# Changing a minibinder's side chains against a carbamoyltransferase domain

Target, an aspartate/ornithine carbamoyltransferase carbamoyl-P binding domain-containing protein (possibly one domain of it): MQTVFRGRHFITLEDYTKEEIETMLEVSSDLKKKMAMGVKTPYLEYQTMFLMFFEQSTRTRNSMEAGIAQLGGHANYLDTSTMQVSHGEVAKDTAVILSRFGHAIACRNCFWGIGNKYIREMAENSSVPVMNLQCDLYHPMQGLADLMTIKEKFGDTKRKKYQ

Starting minibinder, 80 residues: GRFRFFFFDDDDDDDDIDAYLELFDRFDGGNGPFMNAYIVSLAILVLFFALWRSPDDDDDFIRRIRRETKAAFRAYLRRR

The predicted pose of the binder on its target:
Amino acid sequence: MQTVFRGRHFITLEDYTKEEIETMLEVSSDLKKKMAMGVKTPYLEYQTMFLMFFEQSTRTRNSMEAGIAQLGGHANYLDTSTMQVSHGEVAKDTAVILSRFGHAIACRNCFWGIGNKYIREMAENSSVPVMNLQCDLYHPMQGLADLMTIKEKFGDTKRKKYQ
Amino acid sequence: GRFRFFFFDDDDDDDDIDAYLELFDRFDGGNGPFMNAYIVSLAILVLFFALWRSPDDDDDFIRRIRRETKAAFRAYLRRR
Repeated sequence: MQTVFRGRHFITLEDYTKEEIETMLEVSSDLKKKMAMGVKTPYLEYQTMFLMFFEQSTRTRNSMEAGIAQLGGHANYLDTSTMQVSHGEVAKDTAVILSRFGHAIACRNCFWGIGNKYIREMAENSSVPVMNLQCDLYHPMQGLADLMTIKEKFGDTKRKKYQ
Repeated sequence: GRFRFFFFDDDDDDDDIDAYLELFDRFDGGNGPFMNAYIVSLAILVLFFALWRSPDDDDDFIRRIRRETKAAFRAYLRRR
């Protein structure tokens, strides 16, 4: 199996091979089994992720906060109202600072023509993984979720055919 | 094969597959696509966050996670 995830950022599914995307789905199915059985998944124990939201999304924020907690980590939500927009703070400076205190950064920035560029600049200047929750060009988590649902339906169809 | 689906592999029998499908129905509660969006985000956190710091290479890390799931599943079946 030839997949390489270490040291990479998660920006768009276009950056990954078919085998890498299928590995993401295999791990997703594995975690679903663990959660359904009530098994602990402490893969992020004592780790902190910063959540940067330029547009609010209660569902996405709560999902990430709950998901990180279920993996044993902690999420720090960054309120965009505390960012110094009038002082011109750039993605590079933010990435350098957050990389010193945290272990990962997740960002949602859907400003048209700006969001994807902001998230890519953060990734270029971060010493920790950067994950695109959603930008103006991509919604990678939704794409994977759709693929997972399709593969589950294929499994149901196969079993019904043999019965 | 290059691809392995956690739902079914060649060694799973019909009773194992039925048990997994029952678990998924109970877990999803009819909201499968919504719950899958949540599950995918966890998988991405594991692959890009936890793996980043693991001493294992990618293949060993993923194999360990899968072995944990099989062991937990056998224990779950004994409790049923």

The binder's second helix lies across a largely nonpolar site that includes target Phe5, Met24, Val27, Leu71, Met131 and Met141. Its first and third helices meet a more polar border, around target Lys32, Lys34 and Arg159.

All structures and binding effects here are computed predictions, with no experimental measurements behind them. Each mutant is made from the running best, initially the starting design, and compared with it. Changes are always in the binder.

## Leu42Ile + Arg63Glu

This pair is predicted to improve binding. In the second helix, Ile42 keeps leucine's contacts with target Met35, Gly67 and Leu71 and adds Gln70. Position 63, in the third helix, has no lasting target contact before or after. Isoleucine's branching may fit the patch better, but neither change is tested alone. Both are carried forward.

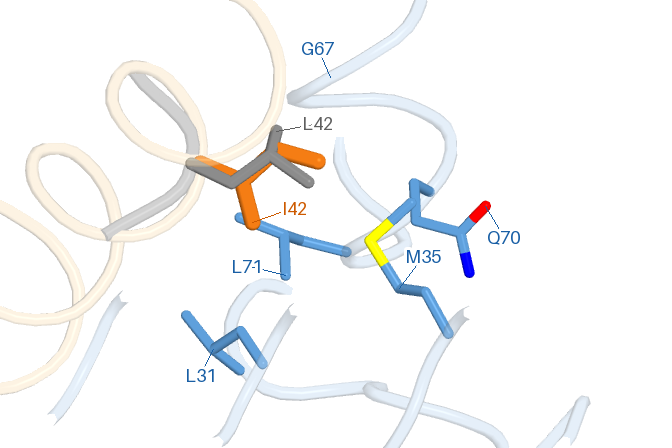
Leu42Ile, with the old side chain in gray, the new one in orange, and target residues including Met35, Gly67, Gln70 and Leu71 in blue. In every panel, a dashed line is a polar contact in that particular model; the text goes by what most predictions agree on, which may be fewer bonds.

## Leu23Arg + Leu47Ile

Predicted binding is reduced, so the running best stands. Leu23 in the first helix rests on target Ala36 and Met37, whereas arginine finds no stable partner. Ile47 retains leucine's contacts with target Phe5, Met24 and Val27. Trading nonpolar packing for a charge at position 23 is a plausible cost, though the new shape at 47 could also matter.

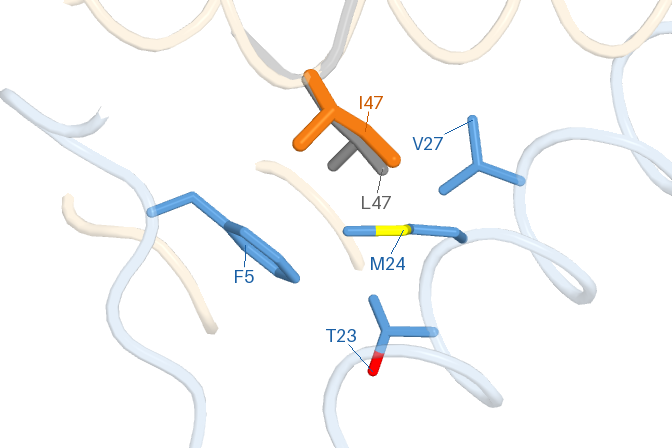
Leu47Ile beside target Phe5, Thr23, Met24 and Val27.

## Asp18Tyr + Phe49Leu

The mutant comes out behind in the prediction. Tyr18 reaches target Arg159 and Tyr162, where aspartate had no persistent contact in the running best. In the second helix, Leu49 keeps target Leu44 and Ala104 but exchanges Gln47, Ile68 and His103 for Pro129 and Met131. These mixed gains and losses do not reveal which change is responsible.

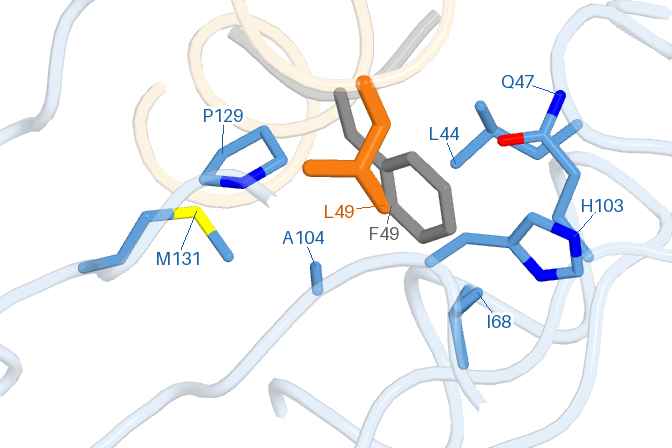
Phe49Leu among target Leu44, Gln47, His103, Ala104 and Met131.

## Leu21Arg + Phe34Leu

The predicted effect is positive, and this mutant becomes the running best. Arg21 replaces an unengaged first-helix leucine and sits near target Arg159, normally an unfavorable pairing of charges. Leu34 lies against target Arg59, as phenylalanine did. Neither contact explains the gain. It may be indirect, since binder Ile17 now touches target Arg159 and binder Asp28 recovers a salt bridge to target Lys32.

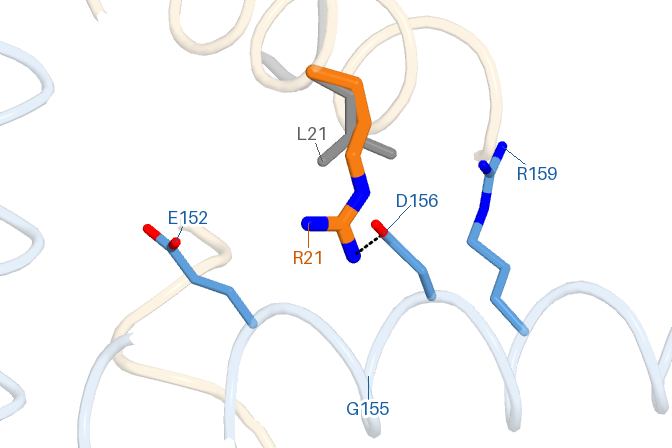
Leu21Arg near target Glu152, Asp156 and Arg159.

## Asn36Ala + Phe73Leu

Predicted binding is essentially unchanged, and the pair is not kept. Alanine gives up Asn36's hydrogen bonds to target Lys32, Thr149 and Glu152 while still touching Met148. In the third helix, Leu73 preserves the contact with target Met37. Those hydrogen bonds may bring little net benefit, as polar groups must give up water to form them.

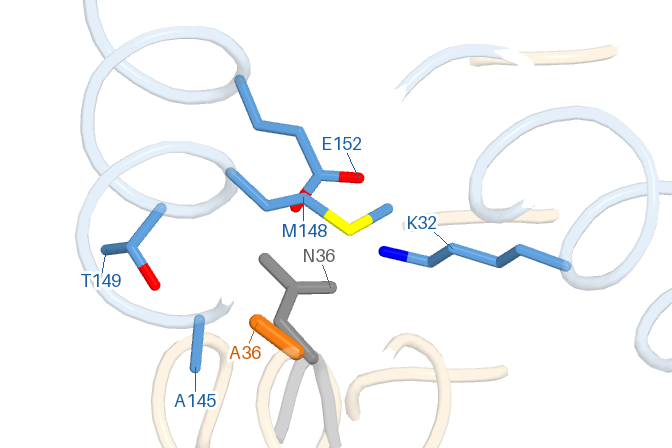
Asn36Ala with target Lys32, Met148, Thr149 and Glu152.

## Asp14Phe + Trp52Glu

These changes are predicted to impair binding. Near the end of the second helix, Trp52 spreads over target loop residues Gly7, Arg8, His9, Val128 and Pro129. Glutamate hydrogen-bonds to the target Gly7 backbone but packs only against Pro129. Phe14 also loses a backbone hydrogen bond to target Arg159. Removing the broad indole ring probably contributes.

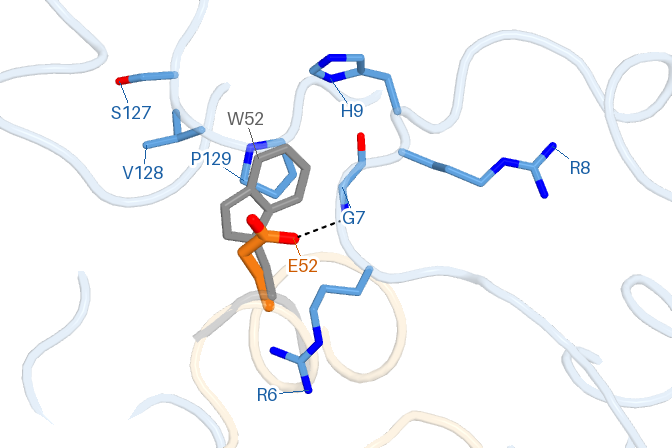
Trp52Glu beside target Gly7, Arg8, His9, Val128 and Pro129.

## Leu34Arg + Ile39His

Here the predicted effect is negative. Ile39 fits among target Ser28, Lys32, Met35 and Met148, of which histidine retains only Lys32. Arg34 scarcely reaches target Arg59. A polar ring may suit the methionines poorly, and the two arginines may repel each other.

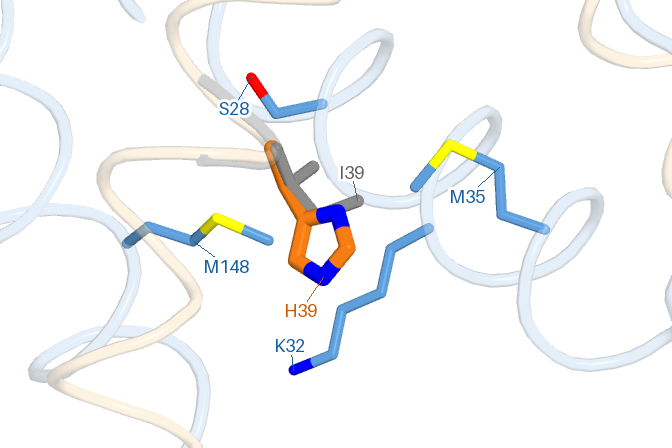
Ile39His among target Ser28, Lys32, Met35 and Met148.

## Val46Thr + Leu47His

Predicted binding is sharply reduced. In the middle of the second helix, Val46 nestles against target Leu31, Tyr43 and Leu71, which the similarly sized threonine only grazes. His47 still meets target Phe5, Met24 and Val27 and adds Thr23. Both changes put polar groups against nonpolar surfaces, a likely penalty even where contact survives.

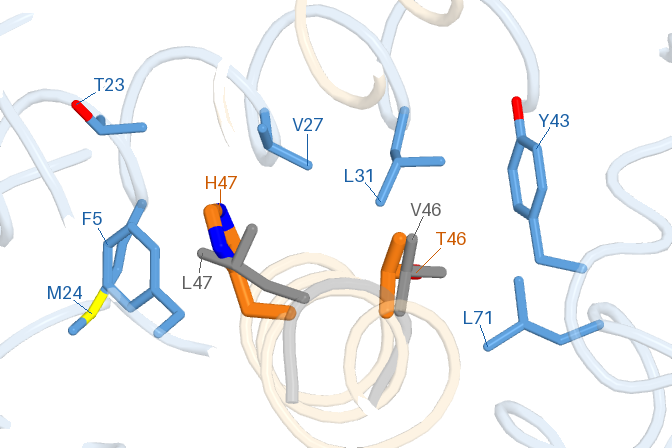
Val46Thr + Leu47His with target Phe5, Met24, Val27, Leu31, Tyr43 and Leu71.

## Leu47Asn + Ile65Val

This mutant falls far behind in the prediction. Asn47 stays against target Met24 and Val27 but loses Phe5. In the third helix, Val65 keeps target Tyr43, adding contact with Asp30 and a backbone hydrogen bond to Lys34. Another large loss with a polar residue at 47 suggests that this position needs a hydrophobic side chain.

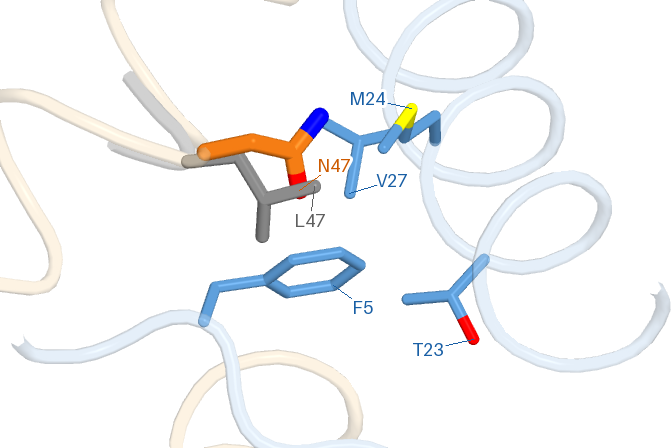
Leu47Asn beside target Phe5, Met24 and Val27.

## Val40Tyr + Ala50Met

The predicted effect is strongly negative. Val40 touches target Met141, Leu144 and Ala145, while tyrosine keeps only Ala145. Ala50 touches target Tyr43 and Leu44, while methionine keeps only Tyr43. Binder Trp52 also loses its backbone hydrogen bond to target Arg6. When larger side chains make less contact, they may not fit the available space.

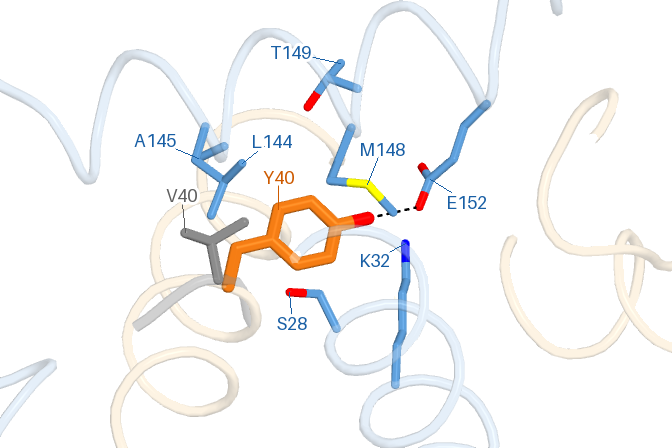
Val40Tyr near target Leu144, Ala145 and Met148.

## Phe48Trp + Leu51Ala

Together these are predicted to impair binding severely. Phe48 occupies a pocket formed by target Phe5, Arg8, His9, Phe10, Tyr16 and Met24. Tryptophan keeps most of this packing, reaches target Pro129 and hydrogen-bonds to the Arg8 backbone. Ala51 still contacts target Phe5 and Arg6. The contacts offer no clear explanation, though crowding at 48 or less buried surface at 51 could contribute.

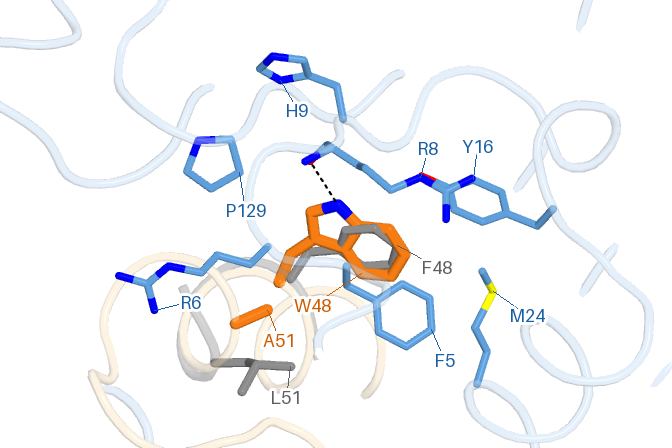
Phe48Trp + Leu51Ala with target Phe5, Arg6, Arg8, Tyr16 and Pro129.

## Phe8Trp + Ala50Met

Predicted binding drops steeply. In the binder's opening loop, Phe8 only brushes target Lys33, whereas tryptophan touches and hydrogen-bonds to target Asp156. Met50 again loses target Leu44, and the backbone bond from binder Trp52 to target Arg6 again disappears. The repetition suggests that bulk at 50 disturbs this end of the helix.

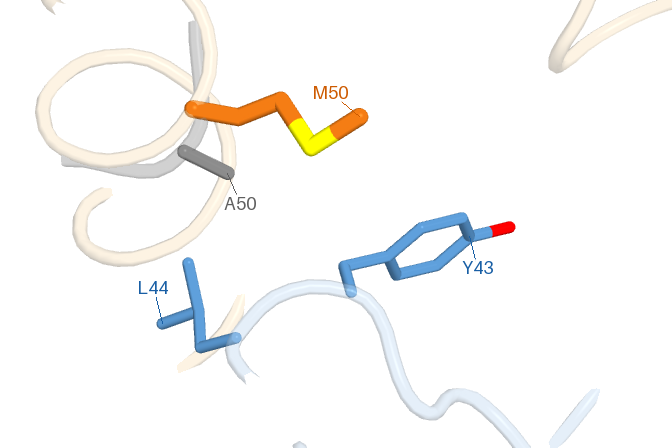
Ala50Met beside target Tyr43 and Leu44.

## Phe8His + Phe49Leu

The prediction puts this mutant about level with the running best, which is retained. His8 makes no lasting contact. Leu49 loses target Met49 but keeps Leu44, Ala104, Pro129 and Met131. Leucine thus seems tolerable here, so the earlier loss with Asp18Tyr + Phe49Leu may reflect Tyr18 or the different parent design.

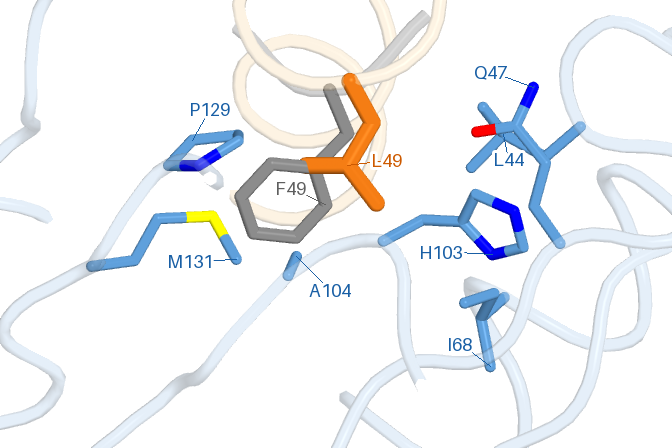
Phe49Leu with target Leu44, Ala104, Pro129 and Met131.

## Val40Phe + Trp52His

A large reduction in binding is predicted. Phe40 gains target Phe10 and Met24 but leaves Ala145, and nearby binder Ile44 loses target Leu144. His52 keeps the backbone bond to target Arg6, but of tryptophan's packing partners only Pro129 remains. Too much bulk at 40 and too little coverage at 52 would both fit earlier results.

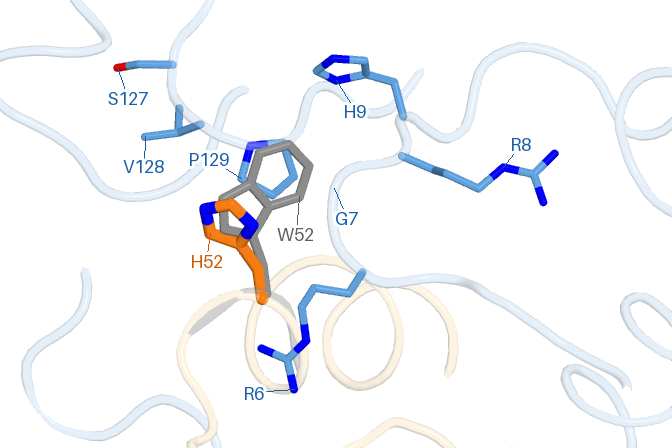
Trp52His near target Arg6, His9, Val128 and Pro129.

## Phe48Trp + Ala50Leu

This combination comes out far behind in the prediction. Trp48 keeps all of phenylalanine's partners, adding target Pro129 and a hydrogen bond to the Arg8 backbone. Leu50 retains target Tyr43 and Leu44. Lost contact at these positions cannot explain the result, so the enlarged side chains may instead strain an already close fit.

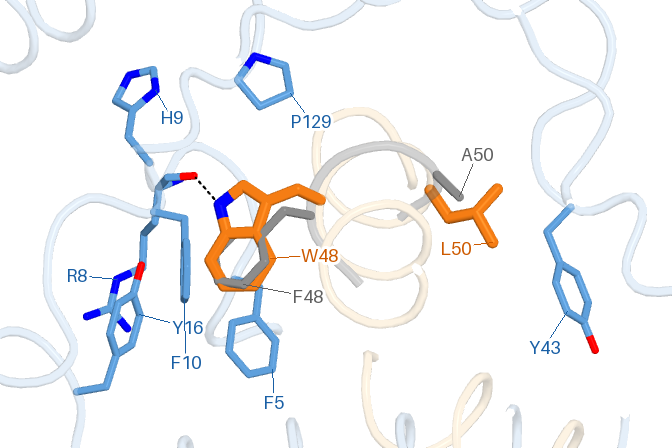
Phe48Trp + Ala50Leu among target Phe5, Arg8, Phe10, Tyr43 and Pro129.

## Phe8Leu + Asp59Gln

The predicted effect is roughly neutral, and neither change is kept. Leu8 skims target Lys33 just as phenylalanine did. In the third helix, Gln59 loosens aspartate's contact with target Met1. Both positions appear peripheral to the interface.

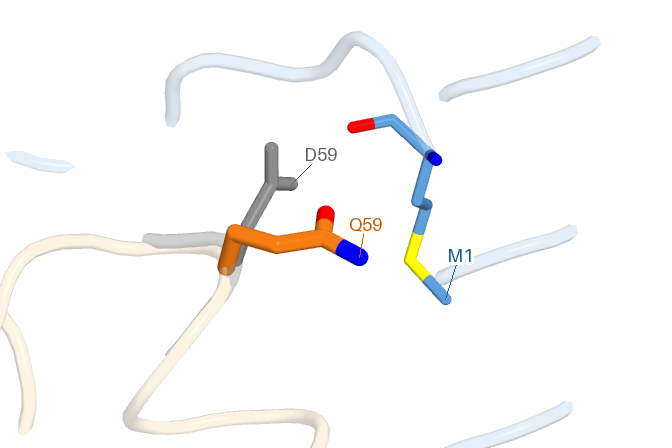
Asp59Gln beside target Met1.

## Phe6Ile + Tyr76Gln

Binding is predicted to weaken. In the opening loop, Ile6 keeps target Lys151 and adds Leu25. In the third helix, Gln76 still touches target Met37 and gains a hydrogen bond to its backbone. These gains do not explain the outcome. The cost may lie in removing aromatic surface, or in the lost salt bridge between binder Asp18 and target Arg159.

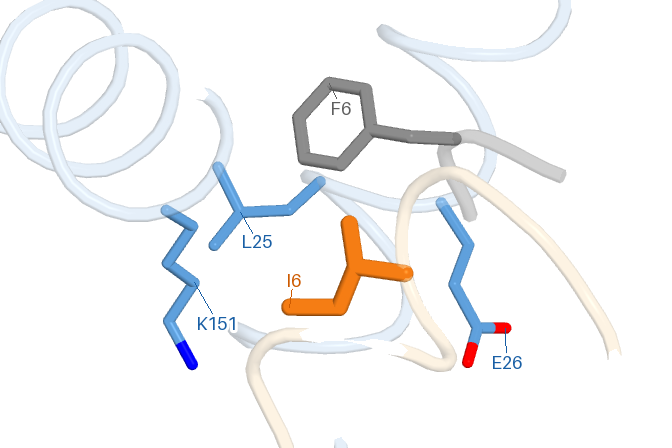
Phe6Ile near target Leu25, Glu26 and Lys151, with the old binder superimposed on the new pose.

## Asp14Pro + Leu23Val

These first-helix changes reduce predicted binding. Pro14 loses the backbone hydrogen bond to target Arg159, and binder Ile17 and Asp18 lose their contacts with that arginine too. The shorter Val23 reaches target Ala36 but no longer Met37. Proline, which lacks a backbone amide hydrogen, may unsettle the helix, although either change could be costly.

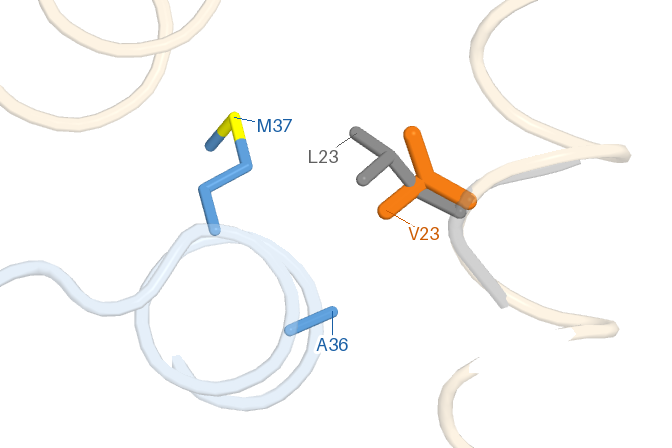
Leu23Val beside target Ala36 and Met37.

## The resulting design

The overall best carries Leu21Arg + Phe34Leu + Leu42Ile + Arg63Glu. It is predicted to bind better than the starting design, and its interface is modelled with confidence.

Final sequence: GRFRFFFFDDDDDDDDIDAYRELFDRFDGGNGPLMNAYIVSIAILVLFFALWRSPDDDDDFIERIRRETKAAFRAYLRRR

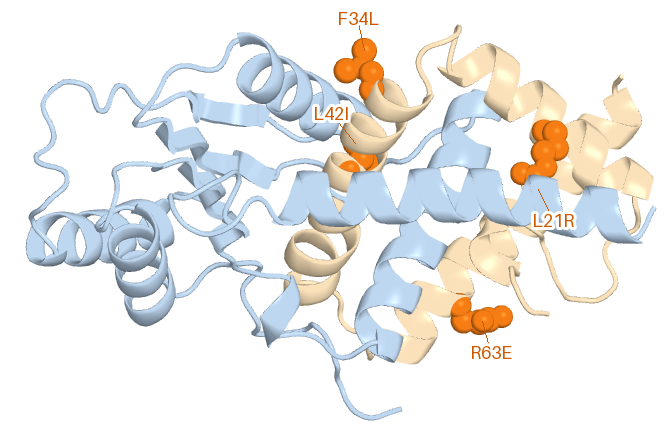
The whole final complex, with the target in pale blue, the binder in pale orange, and side chains that differ from the start as orange spheres.

## What this target wants from a binder

Because the changes came in pairs, preferences at single positions are inferences. The predictions favor a closely fitted hydrophobic second helix, with aliphatic side chains at Ile39, Ile42, Val46 and Leu47. They favor compact residues at Val40 and Ala50, phenylalanine at 48, and a broad tryptophan at 52 to cover the target loops around His9 and Pro129. Binder position 49 appears to accept phenylalanine or leucine.

At the border, they favor keeping binder Leu23 against target Ala36 and Met37 and preserving the first helix's contacts with target Arg159. Binder positions 36, 59 and 73 seem more permissive.

The changes to avoid, by these predictions, are polar side chains at 39, 46 or 47, extra bulk at 40, 48 or 50, and smaller replacements for Trp52. Added contacts or hydrogen bonds alone are a poor guide to better predicted binding.